# Designing a minibinder against a Paenibacillus HPr domain

The target is an HPr domain-containing protein from Paenibacillus.

Target sequence: MLKKEQIIHFNQGLHLRPSNMIAYEARKFESDIRLSCNGKVADCKSALSLLQLGAQNGSTIGITVKGEDEAEAMNAILRILT

Starting minibinder: MTLARKVLREVKSEFEGNEDIQAILEKAERKVDEAEAAGKPDKEINKILLDALDDVFVLLAQIDVGDDEFDYLERLTTELLENQ

Modelled complex:
């Protein structure tokens, strides 16, 4: 299990387009990928779950990844969030 | 017409030429029909459509849709979430 924090820089926050981008990428991996923000936790493989986080530009996002491909999954998610 | 039915019809029309999206929406429509016949509350019916939209969004990542289309879909999705 890997855990990291990342500040996001989406001008309009995690609106549908970036949420969908993240979800599409996350679905390539077998690992369980969770994002946390504002006291909420989202399944990273669901654009709807990500949209509901309400994460705004400049927010700190908690990232938790657990699985056999967790290192690759974490790197992929970090690339999108930056 | 319920919000779920409105959203279903609008999304089906928006992606009329996409057979994979239409198949997702047709399956969701059958689930909505069953839920309405069973007297399920609107919140449960809206959930069926939200789950189907999540699958539609995955397919949209594979095609080039414009920002206006994403804004439109976000509005519809937000209406469903607020009435869940």
């Amino acid at each position: 299990m890997l855990k990291k924090e990342q500040i996001i820089h989406f001008n309009q926050g995690l609106h549908l387009r970036p949420s969908n981008m993240i979800a599409y990428e996350a679905r390539k991996f077998e690992s369980d990928i969770r994002l946390s923000c504002n006291g909420k936790v989202a399944d990273c493989k669901s654009a709807l779950s990500l949209l509901q986080l309400g994460a705004q530009n400049g927010s700190t996002i908690g990232i938790t990844v657990k699985g056999e491909d967790e290192a690759e999954a974490m790197n992929a998610i970090l690339r999108i969030l930056t | 017409m319920t919000l779920a039915r409105k959203v279903l019809r609008e999304v089906k029309s928006e992606f009329e030429g996409n057979e994979d999206i239409q198949a997702i929406l047709e399956k969701a429509e059958r689930k909505v029909d069953e839920a309405e016949a069973a007297g399920k509350p609107d919140k449960e019916i809206n959930k069926i459509l939200l789950d189907a939209l999540d699958d539609v969004f995955v397919l949209l990542a594979q095609i080039d849709v414009g920002d206006d289309e994403f804004d439109y879909l976000e509005r519809l999705t937000t209406e469903l979430l607020e009435n869940q």

Every structure and outcome here is a model's prediction, and none has been checked by experiment.

## Round 1

What does V58L, in the binder's third helix, do to the starting design? Predicted affinity rises sharply. V58 rests against the target's R27, while L58 reaches both R27 and A23. Leucine's extra carbon probably fills this space better, and leucine also suits a helix better than valine. Meanwhile, the target's L48 trades contact with binder F57 and T77 for contact with L81. This variant becomes the reference, the design that new mutations are made on and compared with.

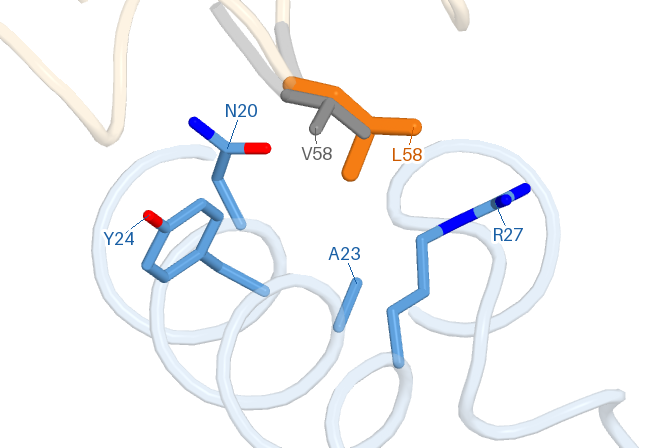
V58L, with the old side chain in gray, the new one in orange, and target residues N20, A23, Y24 and R27 in blue. Only one of the repeated predictions is pictured each time, with dashes for its possible hydrogen bonds; the description keeps to bonds found in a majority of the models.

## Round 2

How does the reference respond to L53F, F57G and F70N together? The variant ranks far lower, and the model cannot place it reliably on the target. In the reference, F57 lies against the target's L16 and A47, and F70 covers L16, R17 and N20. L53 has no lasting contact. Removing two aromatic rings plausibly uncovers L16, although the three effects cannot be separated.

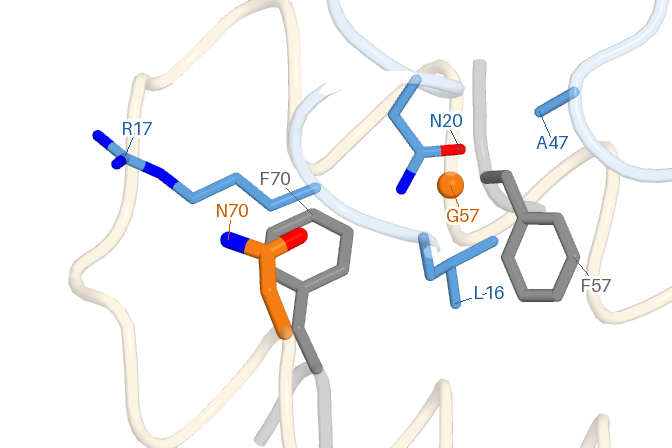
F70N and F57G beside target L16, R17, N20 and A47.

## Round 3

What about I45V and A61V in helix 3, with E74H in helix 4? The predicted effect is strongly negative, leaving the binding arrangement uncertain. I45 lies outside the interface, and A61 touches the target's Y24. E74 contacts target H15, L16 and L51 and hydrogen-bonds to the L16 backbone. Either interface mutation could be responsible.

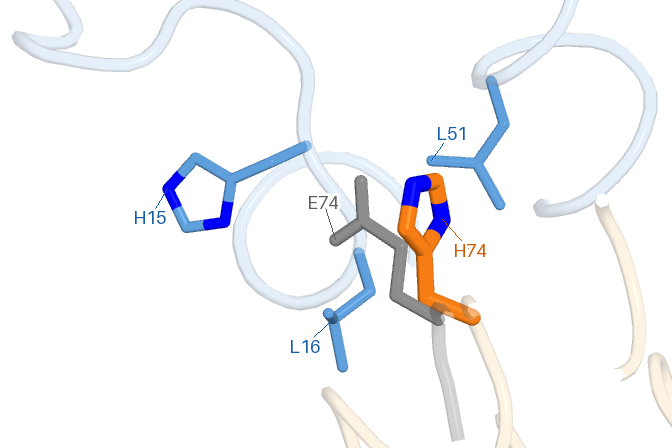
E74H near target H15, L16 and L51.

## Round 4

Where does E29I, in helix 2, leave the design when joined by L53F and A61V? It is far inferior by the score, with no dependable placement. Of the three original residues, only A61 steadily touches the target, at Y24. Larger hydrophobic side chains might crowd that contact or disturb the binder's fold, but no single mutation can be blamed.

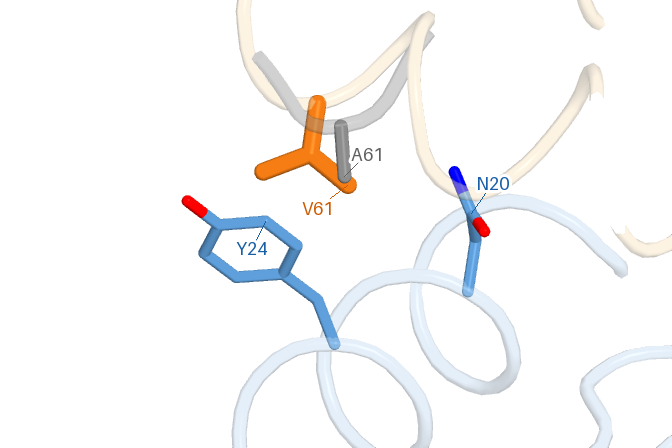
A61V with target N20 and Y24.

## Round 5

What does E74H do by itself? Predicted affinity falls steeply, and the model no longer settles on a complex. Glutamate's carboxylate is well suited to accepting a hydrogen bond from a backbone NH such as that of target L16. Histidine's shorter, largely neutral side chain probably cannot reproduce the geometry. This mutation alone would be enough to account for round 3.

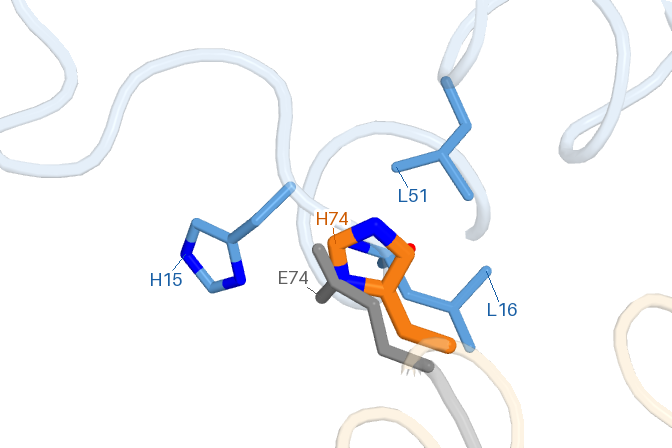
E74H, laid onto the earlier design's pose, with target H15, L16 and L51.

## Round 6

How do V65K, in the loop before helix 4, and L73P and E74R, within that helix, fare? They rank far lower, without a trustworthy arrangement. In the reference, V65's backbone hydrogen-bonds to the target's R17, and L73 only grazes L16. There are several possible causes: lysine brings positive charge near R17, proline disrupts helices, and arginine cannot replace E74 as a hydrogen-bond acceptor.

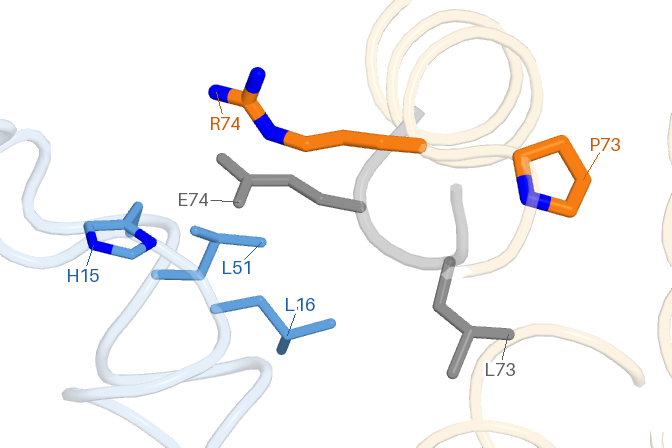
E74R and L73P, laid onto the earlier design's pose, near target H15, L16 and L51.

## Round 7

What follows from F57M, A61K and Q62R, all in helix 3? The predicted effect is large and negative, and the binder's position becomes unclear. Methionine replaces the ring that meets target L16 and A47. A61 and Q62, which both touch target Y24, become long and positive, perhaps a poor match for a face that already carries R17 and R27.

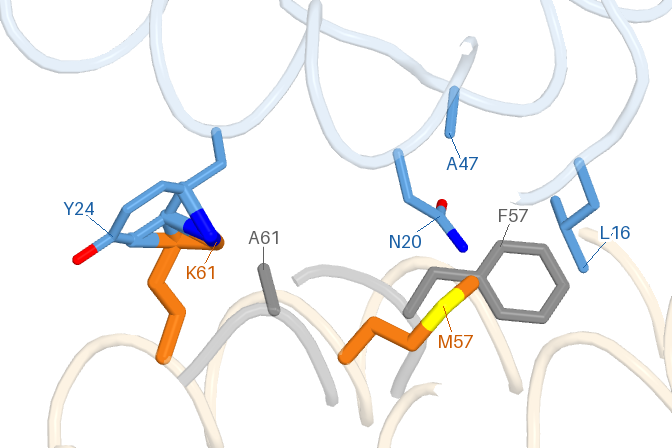
F57M and A61K with target L16, N20, Y24 and A47.

## Round 8

And A61V on its own? It ranks lower. Valine keeps alanine's contact with target Y24 and adds M21. Around it, binder L58 gains Y24 as Q62 loses it, F57 shifts from target A47 to L48, and T77 regains L48. The branched side chain seems to nudge the helix into a less favorable fit, so an added contact need not be an improvement.

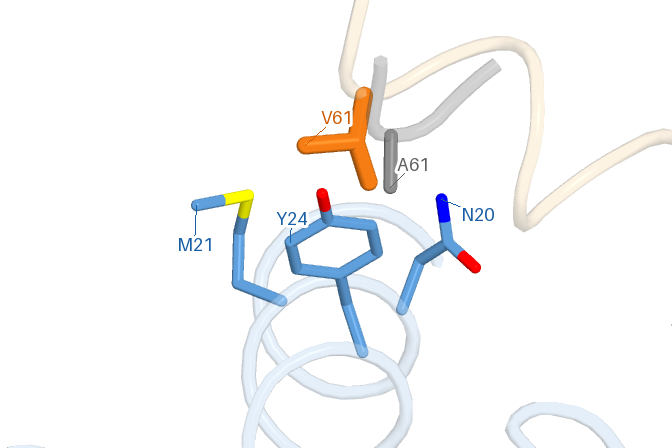
A61V beside target N20, M21 and Y24.

## Round 9

What happens when D54N turns an acid in helix 3 into an amide? Predicted affinity falls. D54 nestles against target S46 and L48, hydrogen-bonding to S46 and to the backbone of A47 and L48. N54 only brushes these three, and binder F57 loses target A47. The start of this target helix likely favors a charged group with two accepting oxygens, which asparagine cannot supply despite its similar size.

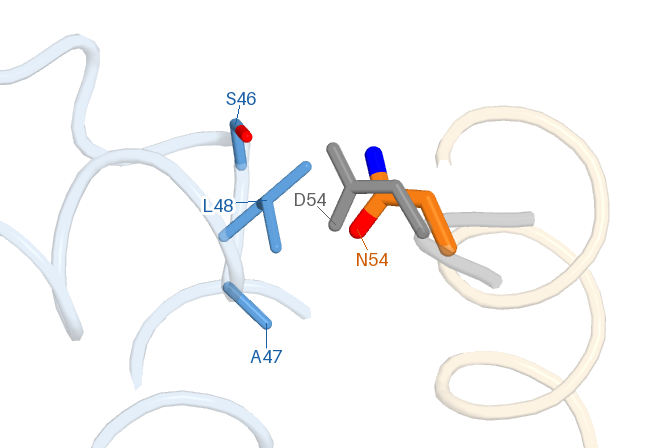
D54N with target S46, A47 and L48.

## Round 10

How does F57G fare alone? It is far inferior by the score. The contacts with target L16 and A47 vanish, and glycine scarcely reaches N20, which had hydrogen-bonded to F57's backbone. Binder L58 and A61 now engage N20, and D64 forms a salt bridge with target R17. However, D54 loses its close packing with S46 and L48, and A61 leaves Y24. The ring apparently both buries hydrophobic surface and holds its neighbors in position.

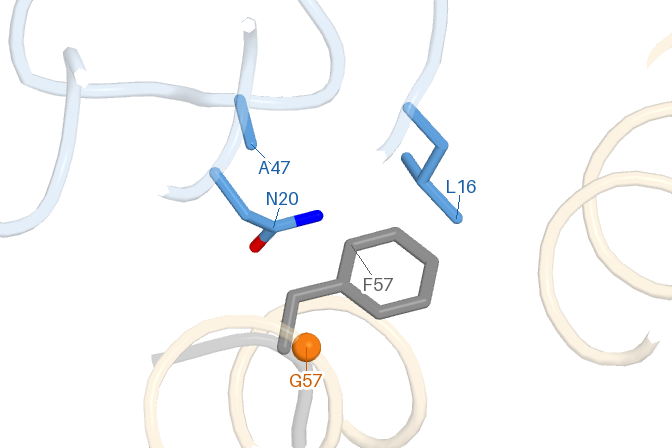
F57G near target L16, N20 and A47.

## Round 11

What is the effect of L53F alone? The predicted effect is negative. Neither leucine nor phenylalanine steadily touches the target here, so the contacts do not explain the result. The bulkier ring may disturb packing within the binder.

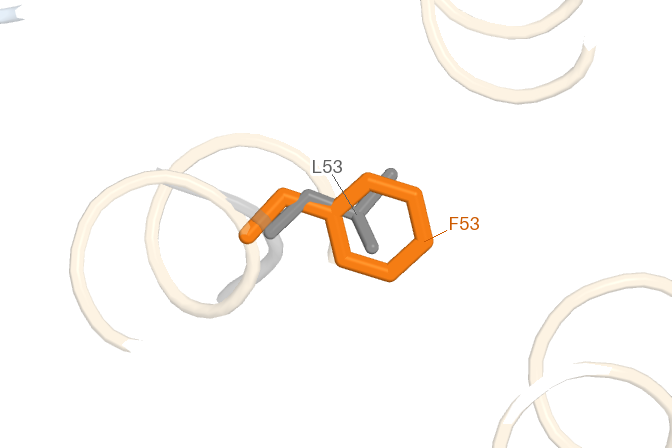
L53F, with no target residue close enough to be drawn.

## Round 12

What do R9F in helix 1, A38E in helix 2 and Q62E in helix 3 do together? The variant ranks higher and becomes the reference, retaining V58L. Positions 9 and 38 stay clear of the target, and E62 touches target Y24 just as Q62 did, so the contacts offer no explanation. Each mutation makes the binder more negative, which might suit the target's R17 and R27, but none can be credited individually.

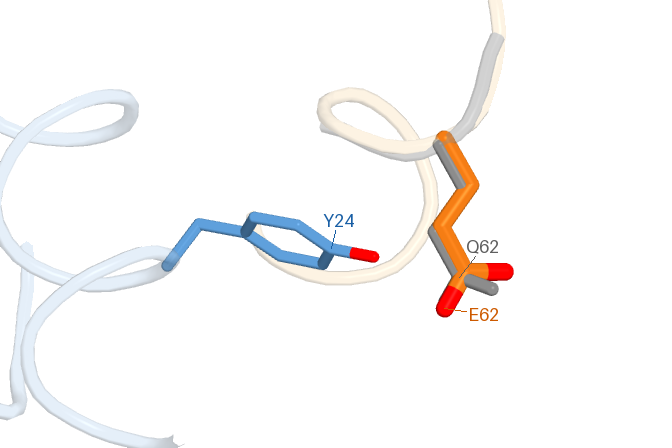
Q62E beside target Y24.

## Round 13

What does F57G do to this new reference? Predicted affinity falls sharply again. Target L16 and A47 lose the ring, while binder L58 and A61 pick up N20, and A61 also meets M21. D54 loses its hydrogen bonds to target S46 and the A47 backbone. In both backgrounds, then, removing F57 disturbs the neighboring polar anchor.

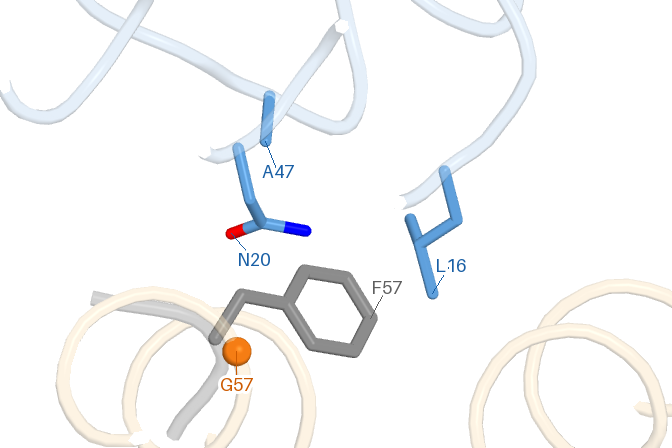
F57G with target L16, N20 and A47.

## Round 14

How about L81F, near the end of helix 4? It ranks much lower. Leucine touches target L48 and Q52, whereas phenylalanine keeps only Q52. Binder F57 also loses target A47, while L58 gains Y24. The rigid ring probably cannot settle against L48 as leucine does.

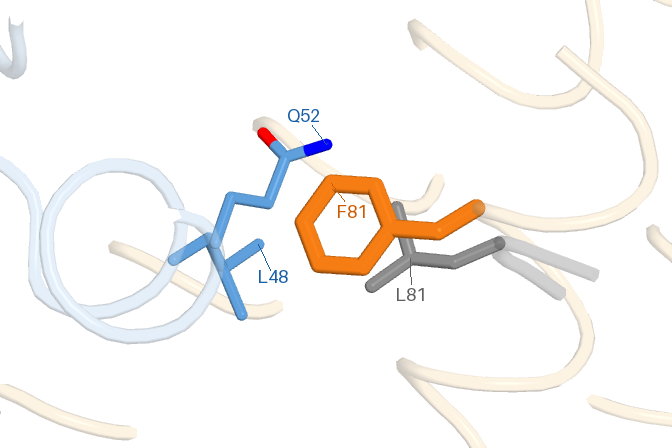
L81F beside target L48 and Q52.

## Round 15

How does the present reference respond to E74H? The predicted effect is strongly negative, as in round 5, and no reliable complex emerges. The mutations from round 12 evidently cannot make up for losing the glutamate that touches target H15 and L16 and bonds to the L16 backbone.

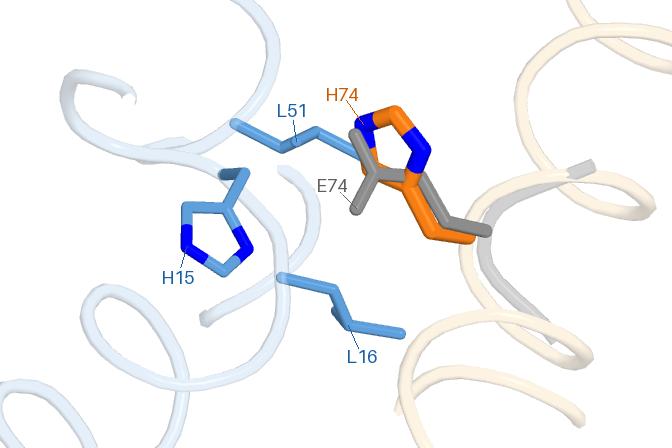
E74H, laid onto the earlier design's pose, near target H15, L16 and L51.

## Round 16

What comes of combining L50M, F70N and E74H? The result is far inferior by the score, and its placement is doubtful. L50 normally touches target L48, while F70 and E74 share target L16. Since E74H does this much alone, the round says little about the other two mutations.

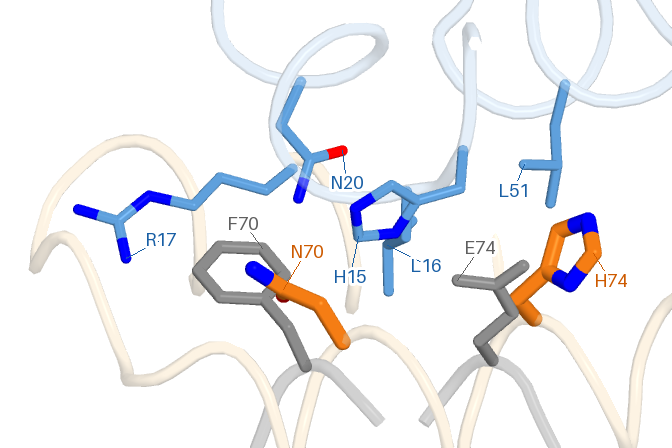
F70N and E74H with target H15, L16, R17, N20 and L51.

## Round 17

Where do V65F, D67E and L81G take the design? Predicted affinity falls a long way, with the docking left unresolved. In the reference, V65's backbone and a salt bridge from D67 hold the target's R17. Glutamate keeps the charge but changes its reach, and phenylalanine adds bulk to the loop. Glycine removes the side chain that meets target L48 and Q52. Any of these could contribute.

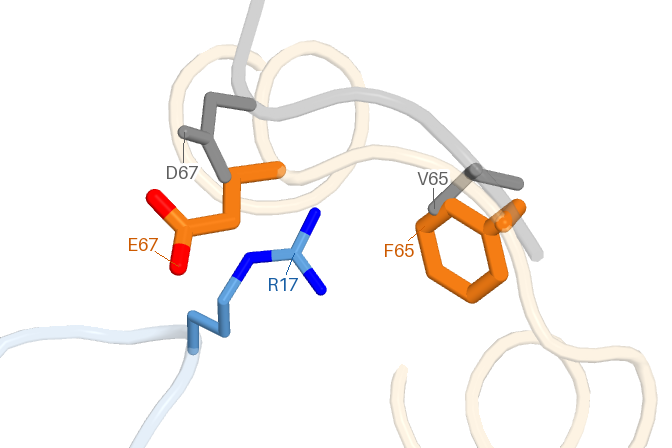
D67E and V65F, laid onto the earlier design's pose, beside target R17.

## Round 18

What if L60S accompanies F70M and E74F? The variant ranks far lower and has no convincing position on the target. L60 only skims target N20, though serine might weaken the binder's own packing. Methionine lacks F70's flat ring, and phenylalanine cannot make E74's hydrogen bond to target L16. This fits the other replacements of E74 without isolating a cause.

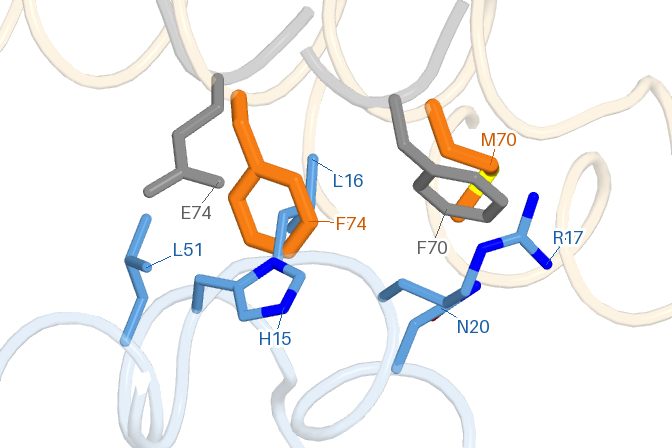
E74F and F70M, laid onto the earlier design's pose, with target H15, L16, R17, N20 and L51.

## Round 19

How do M1Q at the N terminus, D42R in helix 3 and F70N fare? Their predicted effect is strongly negative, and the model is unsure where the binder sits. Only F70 had lasting contacts, with target L16, R17 and N20, so losing its ring is the likeliest cause. Still, round 11 shows that positions outside the interface can matter.

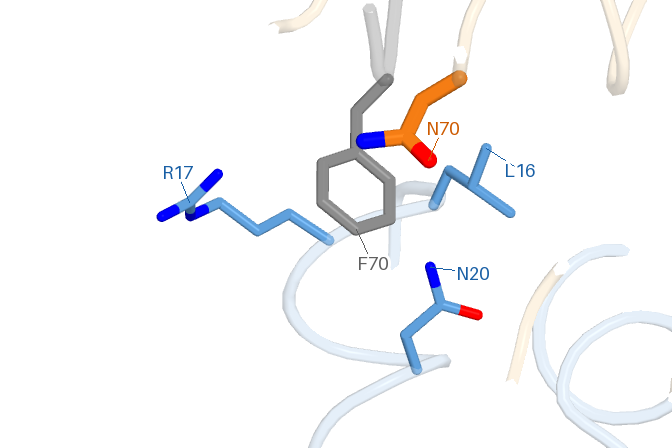
F70N near target L16, R17 and N20.

## The resulting design

The best design overall is the one from round 12, carrying R9F, A38E, V58L and Q62E. It ranks far higher than the start, and its interface is predicted with confidence.

Final sequence: MTLARKVLFEVKSEFEGNEDIQAILEKAERKVDEAEAEGKPDKEINKILLDALDDVFLLLAEIDVGDDEFDYLERLTTELLENQ

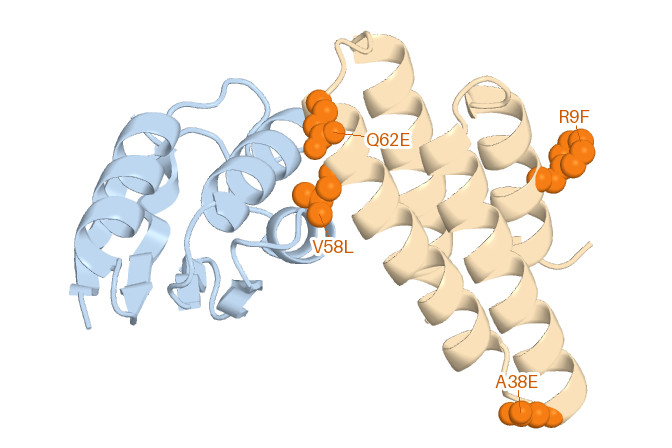
The whole final complex, with the target in pale blue, the binder in pale orange, and side chains that differ from the start as orange spheres.

## What this target wants from a binder

The predictions favor hydrophobic side chains of the right shape along helices 3 and 4, flanked by two acidic anchors. Binder D54 hydrogen-bonds to target S46 and the backbone of A47 and L48, and E74 to the backbone of L16. Between them, F57 covers target L16 and A47. F70 also appears important over L16, R17 and N20, although it is never changed alone.

Leucine is favored at binder position 58, against target A23 and R27, and at 81, against L48 and Q52. A small alanine suits position 61, beside target Y24. Binder L50 on target L48, E62 on Y24, and D67 with the V65 and G66 backbone around R17 complete the interface, but their individual worth is untested.

The predictions argue against replacing either acidic anchor, stripping the ring from position 57, or adding bulk at 53, 61 or 81. At these positions, fit and hydrogen-bond geometry appear to matter more than extra size.